# A nanobody against a DUF5606 domain-containing protein

The target is a DUF5606 domain-containing protein from Bacteroidota.

Target sequence: MNLKDLVIVSGMPGVFRLVANRNNGLIVEDMDSGKRRFAPARVHQFTPLESITIFTEDEEGITLSEVFESMLSKLEGTPPPEPNSDNASLRKYFTEVAPSHDPERVRISDIRKILRWFHFLHARDLLQPEPDTPAGEEEE

Starting nanobody, numbered sequentially along the chain: QVQLQESGGGLVQAGGSLRLSCAASGSLSSFNSVGWYRQAPGKQREFVAISFRGRTLYAGSVKGRFTISRDNAKNTVYLQMNSLEPEDTAVYYCNVGRGLSLYWGQGTQVTVSA

Predicted structure:
């Protein structure tokens, strides 16, 4: 899963493409309009999607990339619900695609955000499988 | 509020080593991940390393040369950088993850001369 250059900017809805780094913030691009904007680091927190991890019960953790790969692989058998679905449906779905997740630490609001990001990116064909290029090499 | 402070950057000759430190204002065990990114002049900020629970991931360009570690008692994250190359010249940023968000330090400059 290639999530390189995709970022979440606190206070701004949606997923953005990182265009450039500046000394006091980022230039990001809106996926729909292509409009570029400067997001000051003093106002915004930036979260690259490739670095997001999810708590698991076995304490190994999983990456958002691994979650999205599971969601893609199960599109036909377990289609992702709308993010505004009821809490029980969201938890049932997430348990199916990420059975190792820790339900005490992964809140419903987190599941809803993950679903919003998935639907956003999937609708724009931005969830591209990358057979041999995770964010890096795993080490124990 | 999470505060991170990097240190240990500087000028080093190619083939040399540096150890970066990142002190956190709070317990490292409360974060689901700790990591390092870097930004070279004129380039985008890029992934270097992430450690979360029992797993560690490295960018391909640094694997075998860089090691991320942590000392929970001191609330400090480290990046040991060996066999440095001029292409490793960048500002290095540490980060920690809480929930679905990352929190960043201010960065420390590493310059590798030929």

All structures and binding changes here come from computation, not measurement.

## CDR2 and its neighbouring loops

Q: Round 1 tries F52I in the binder's CDR2, where phenylalanine rests against target T53, G61, I62 and T63. Is it worth synthesizing for tighter binding?

A: No, it is predicted to bind worse. No reliable pose emerges; the smaller isoleucine may cover this patch less well.

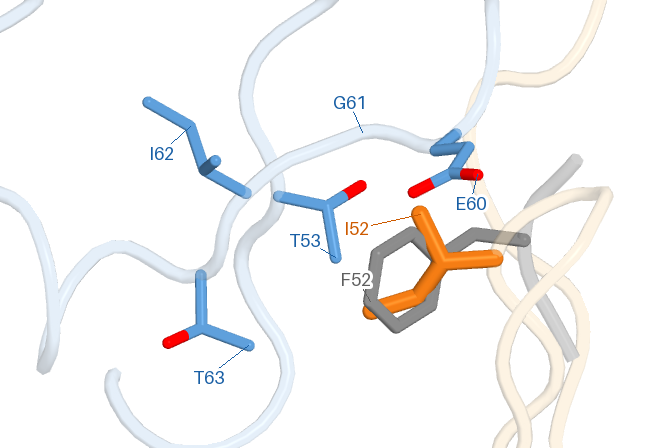
F52I near target T53 and E60 to T63, with the old side chain gray, the new orange and target residues blue. Dashes in these pictures mark polar contacts in a single prediction; only those that persist from model to model count as bonds in the text.

Q: Round 2 pairs F52K+L100G. Besides the same ring, it replaces a CDR3 leucine nestled among target D110, K113, I114 and W117. Does it help or hurt?

A: It hurts the prediction badly, leaving the pose uncertain. Two hydrophobic contacts are altered together, so either could be responsible.

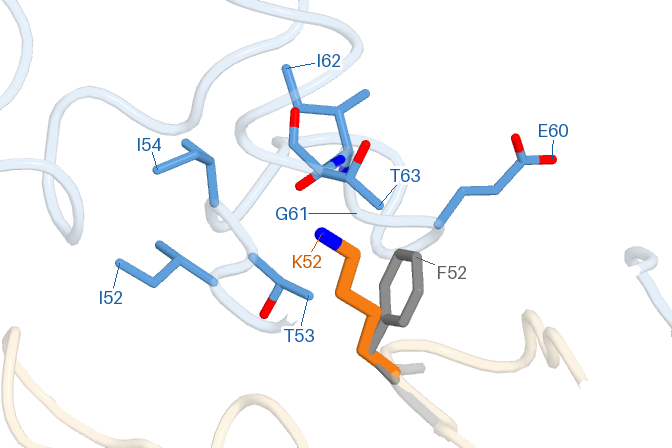
F52K, overlaid on the earlier pose, near target T53, G61, I62 and T63.

Q: Round 3 makes S101K in CDR3, where serine only grazes target T47. Does it leave binding intact?

A: No, predicted binding weakens, with no dependable pose. So faint a contact does not explain why.

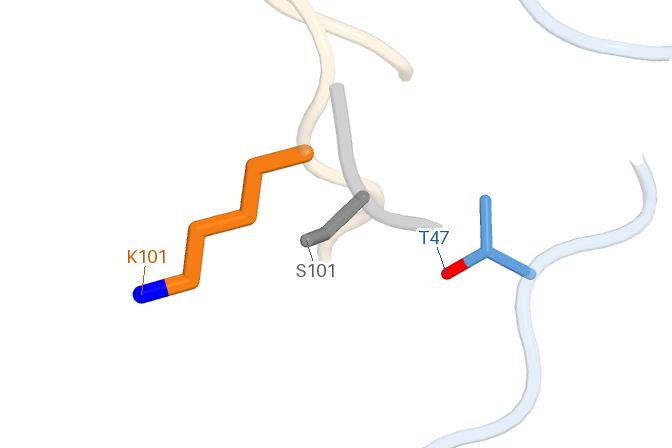
S101K beside target T47.

Q: Round 4 combines F52I+L57G, changing the CDR2 ring and a leucine lying against target E138. Is it better, worse or the same?

A: Much worse in the prediction, without a settled pose. F52I alone costs less, suggesting that glycine adds harm by removing a contact or loosening the backbone.

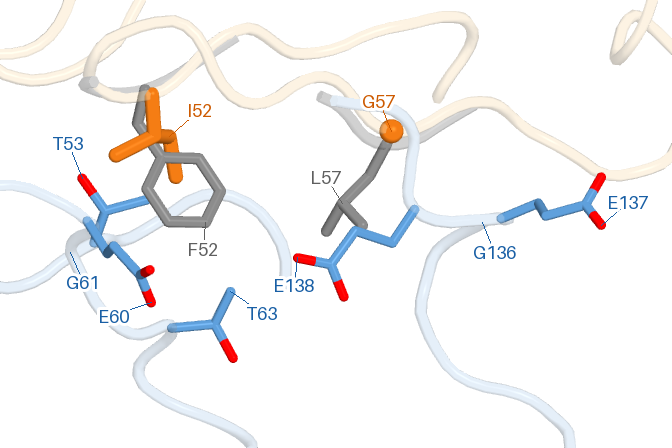
F52I+L57G, overlaid on the earlier pose, near target T53, G61 and E138.

Q: Round 5 tries R53F+L100I. The CDR2 arginine meets target F55, E59 and E60, close to the like-charged target R105; the leucine sits against the target's I114 and W117 helix. Is this an upgrade?

A: No, it is a large predicted downgrade with an unresolved pose. Losing charge beside the glutamates or reshaping the leucine could each matter.

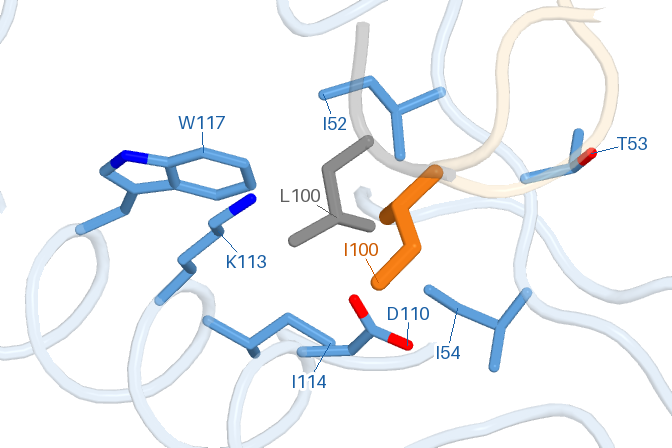
L100I near target D110, K113, I114 and W117.

Q: Round 6 makes S33Y+G54N. The CDR1 serine brushes target S51 and T53, and the CDR2 glycine brushes target E59 and E60. Is it worth making?

A: No, it is expected to bind far worse, and cannot be placed reliably. Tyrosine may crowd the interface, but the mutations are not separated.

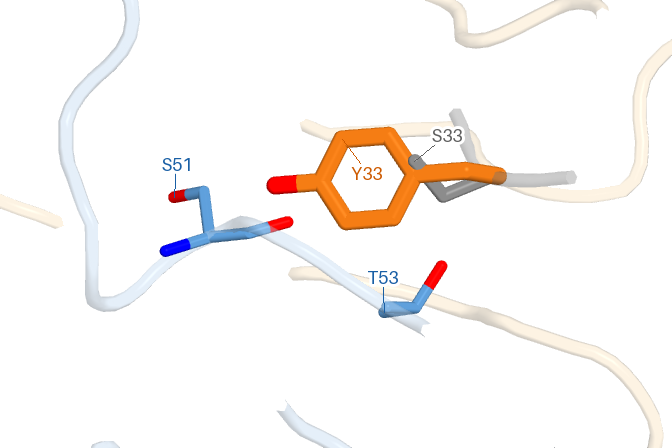
S33Y, overlaid on the earlier pose, near target S51 and T53.

Q: Round 7 puts N32W in CDR1, where asparagine hydrogen-bonds to target T53, including its backbone, and touches target F55. Does it help or hurt?

A: It hurts predicted binding severely, and no clear pose remains. Bulky tryptophan probably cannot reproduce the small amide's hydrogen bonds.

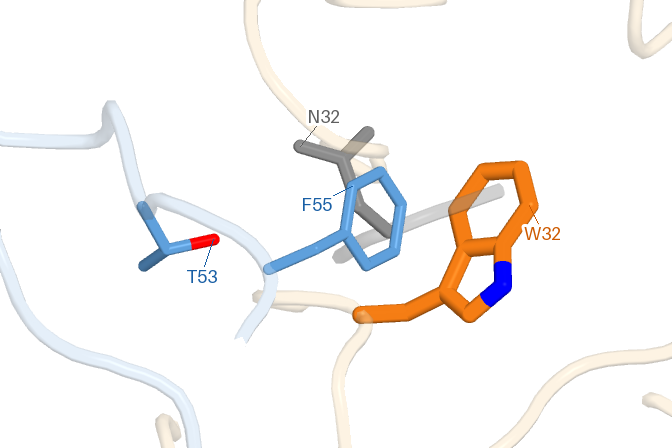
N32W beside target T53 and F55.

Q: Round 8 tries F31Y+F52I. The CDR1 ring skims target F55, while the CDR2 ring covers target T53 and G61 to T63. Does binding stay intact?

A: Yes, and it is predicted to improve, so both mutations are kept. Binder Y31 still skims target F55, and binder I52 retains target T53 and G61. Elsewhere, binder R45 and Y58 gain backbone hydrogen bonds to target N21 and G136, respectively, and binder Y103 meets target Q45. Since F52I alone does worse, F31Y seems to matter, perhaps by shifting how the nanobody sits; it is never tried alone.

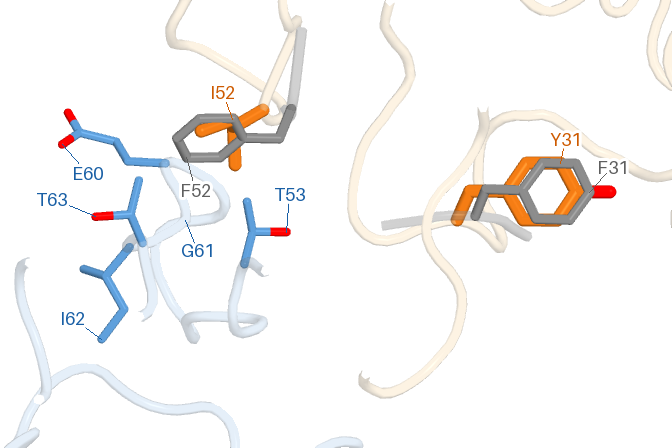
F31Y+F52I, with target T53 and E60 to T63.

## Along CDR3

Q: Round 9 makes Y103V, replacing the tyrosine now leaning on target Q45. Is it better, worse or the same as the best design so far?

A: Far worse, as modelled, with no trustworthy pose. The ring's contact could matter, or branched valine may fit this spot poorly.

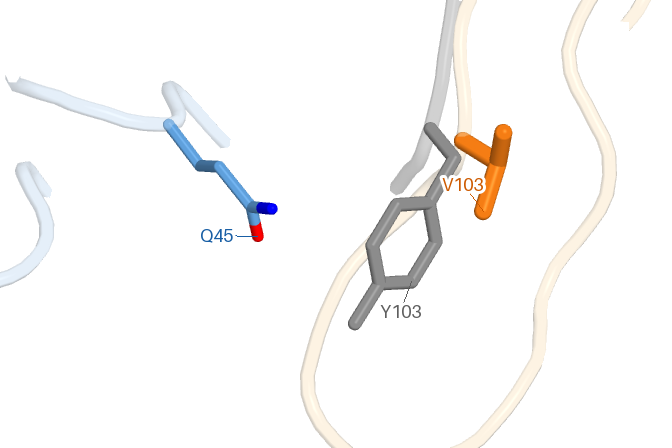
Y103V, overlaid on the earlier pose, beside target Q45.

Q: Round 10 tries S101K+L102G. Serine lightly meets target Q45 and T47; leucine contacts target T47 and P48, and its backbone hydrogen-bonds to target T47. Is this an upgrade?

A: No, predicted binding drops sharply and the pose is undetermined. S101K was already unfavorable alone, and glycine probably sacrifices packing and backbone stiffness too.

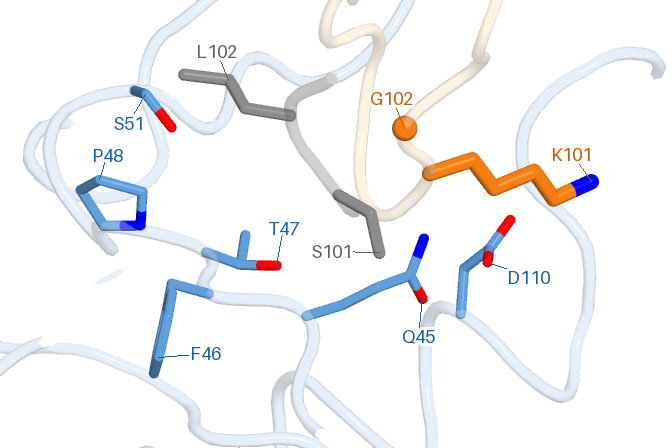
S101K+L102G near target Q45 to P48.

Q: Round 11 tests L100I alone, at the leucine touching target D110, K113, I114 and W117. Is it worth synthesizing?

A: No, it is predicted to bind far worse, with no convincing pose. Isoleucine is equally large and greasy but branches nearer the backbone, so shape probably matters against this helix.

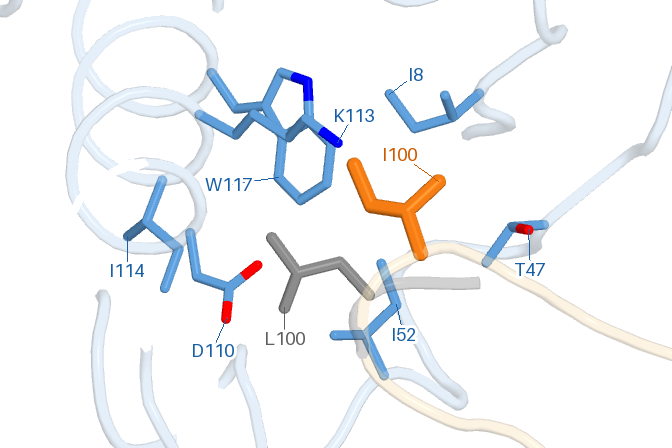
L100I, overlaid on the earlier pose, near target D110, K113, I114 and W117.

Q: Round 12 makes R98V, at an arginine with no lasting target contact. Does it help or hurt?

A: It helps predicted binding and is carried forward. Valine makes no lasting contact either, and binder Y58 loses its hydrogen bond to target G136. The contacts do not explain the gain; an effect on CDR3's shape is possible.

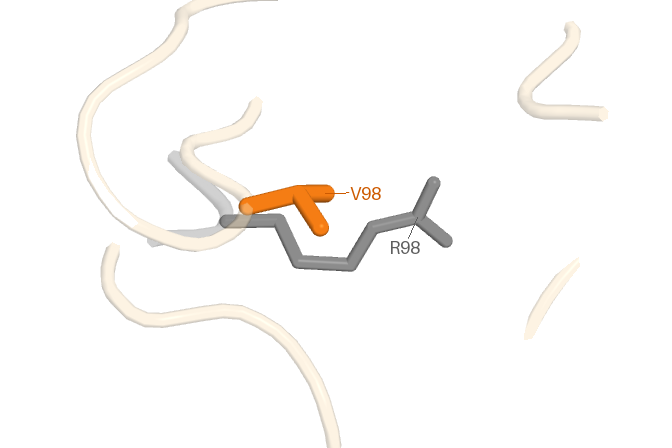
R98V, with no target residue near enough to draw.

## The flanks of CDR2 and CDR3

Q: Round 13 tries T56Y+L57V in CDR2. In the current model, threonine has no steady partner and leucine just reaches target T63 and E138. Does binding stay intact?

A: No, the prediction is greatly impaired and the pose unclear. These slight contacts explain little, and neither mutation is isolated.

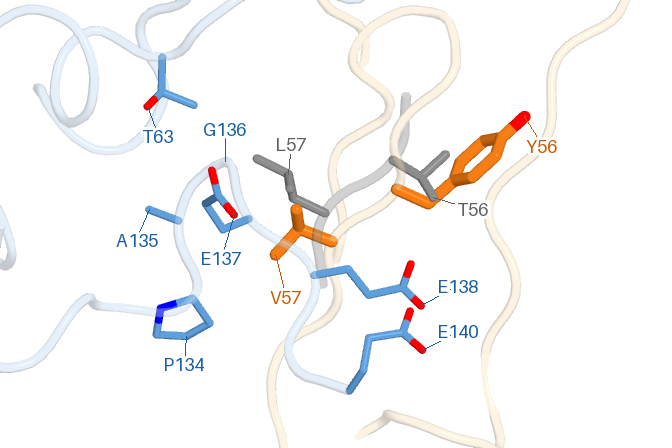
T56Y+L57V near target T63 and P134 to E138.

Q: Round 14 makes Y103S, at the tyrosine beside target Q45. Is it better, worse or the same?

A: About the same in the prediction, so tyrosine stays. Serine finds no steady partner, and binder L102 loses packing against target T47 and S51. Possibly in compensation, binder R55 and K63 form salt bridges with target E138 and E137, respectively, and binder Y58 meets target E139. The ring thus looks dispensable here, and valine's earlier cost may reflect its own shape or that design's background.

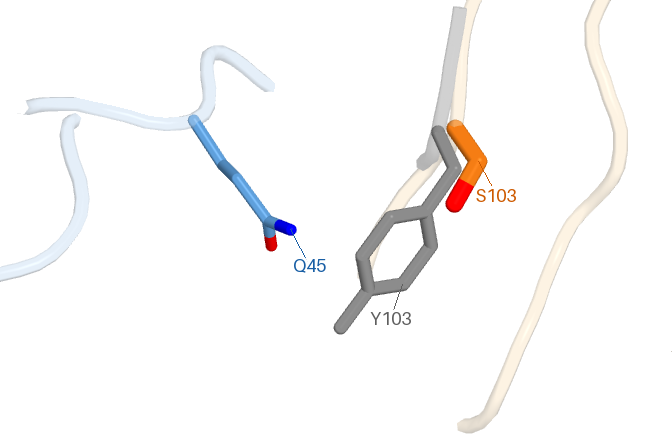
Y103S beside target Q45.

Q: Round 15 introduces G54R, where glycine lies at the edge of target E59. Is this an upgrade?

A: Yes, a predicted upgrade, and it joins the best design so far. Arginine only lightly contacts target D58, E59 and E60, so general attraction to this acidic loop is likelier than a specific bond.

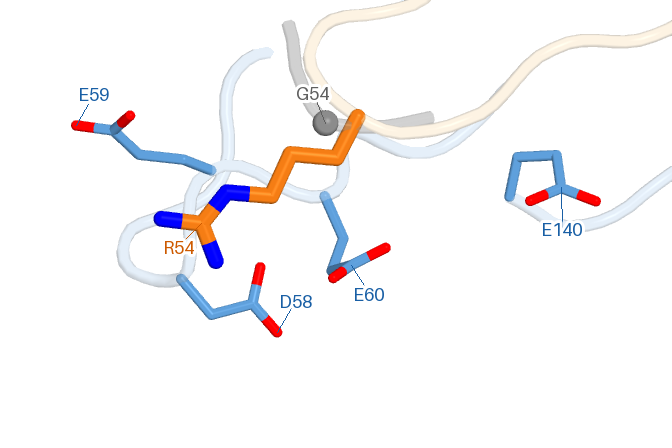
G54R near target D58, E59 and E60.

Q: Round 16 tries I52R, at the binder isoleucine resting on target T53 and G61. Is it worth making?

A: No, it is expected to bind much more weakly, and no firm pose appears. A long charged side chain probably suits this uncharged patch poorly, despite the acidic loop nearby.

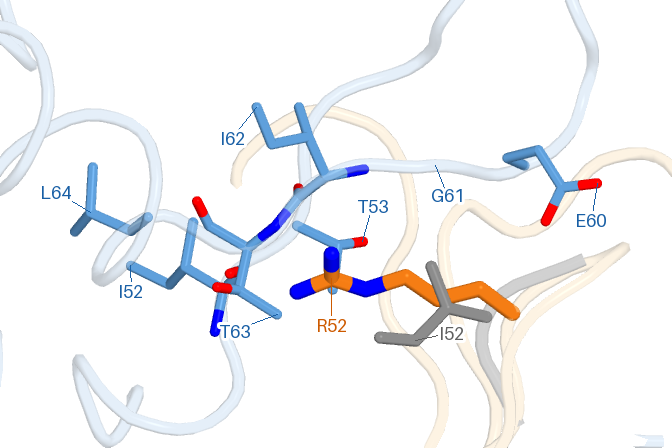
I52R, overlaid on the earlier pose, near target T53 and E60 to T63.

Q: Round 17 makes L102P. Leucine contacts target T47, P48 and S51, and its backbone hydrogen-bonds to target Q45 and T47. Does proline help or hurt?

A: It hurts heavily in the model, leaving the pose in doubt. Proline lacks a backbone NH and restricts the chain, probably disrupting that pairing.

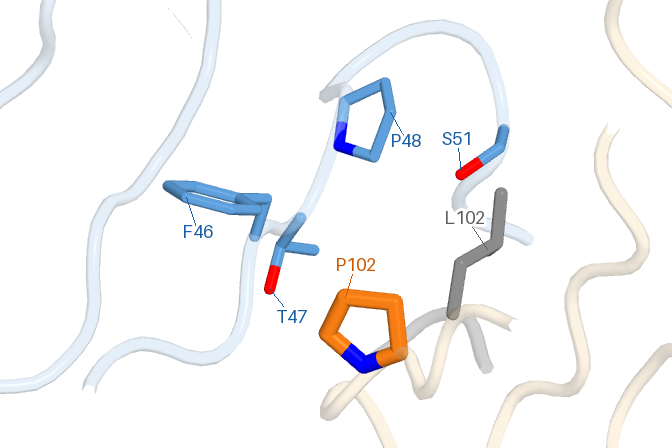
L102P near target F46, T47, P48 and S51.

Q: Round 18 tries I52Y, again at the binder isoleucine against target T53 and G61. Does binding stay intact?

A: No, predicted binding falls steeply, with no secure pose. Phenylalanine fitted the starting design, so the added hydroxyl or changed surroundings may be responsible.

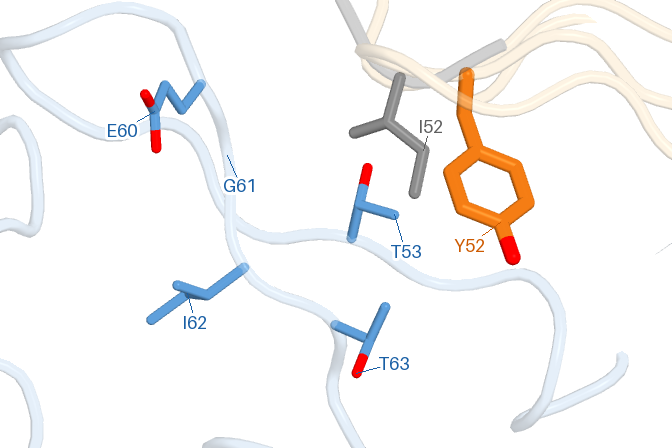
I52Y near target T53 and E60 to T63.

## The whole interface

The best design overall is round 15's, F31Y+F52I+G54R+R98V. It has a confidently modelled interface and is predicted to bind far better than the start.

Final sequence: QVQLQESGGGLVQAGGSLRLSCAASGSLSSYNSVGWYRQAPGKQREFVAISIRRRTLYAGSVKGRFTISRDNAKNTVYLQMNSLEPEDTAVYYCNVGVGLSLYWGQGTQVTVSA

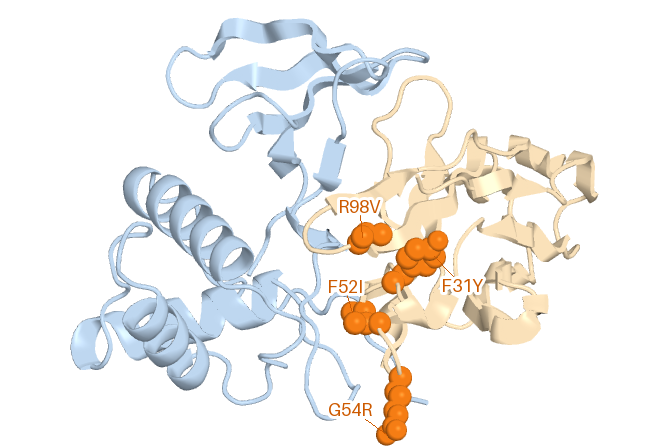
The final complex, with the target pale blue, the binder pale orange and mutated side chains as orange spheres.

The predictions favor leucine at binder position 100 against the target's I114 and W117 helix, leucine at 102 pairing with target Q45 and T47, and asparagine at 32 hydrogen-bonding to target T53. Binder position 52 favors a nonpolar side chain, with isoleucine succeeding only alongside F31Y. Binder Y31 and V98 are favored for reasons the contacts leave unclear.

Positive charge appears to suit the target's acidic patch: binder R53 and R55 form salt bridges with target E59 and E66, respectively, and binder R54 sits nearby. Framework residues also contribute, though none was varied: binder Y37 and W104 flank target P48 and make hydrogen bonds around it.

The predictions argue against tryptophan at binder position 32, arginine or tyrosine at 52, isoleucine at 100, lysine at 101, proline at 102 and valine at 103.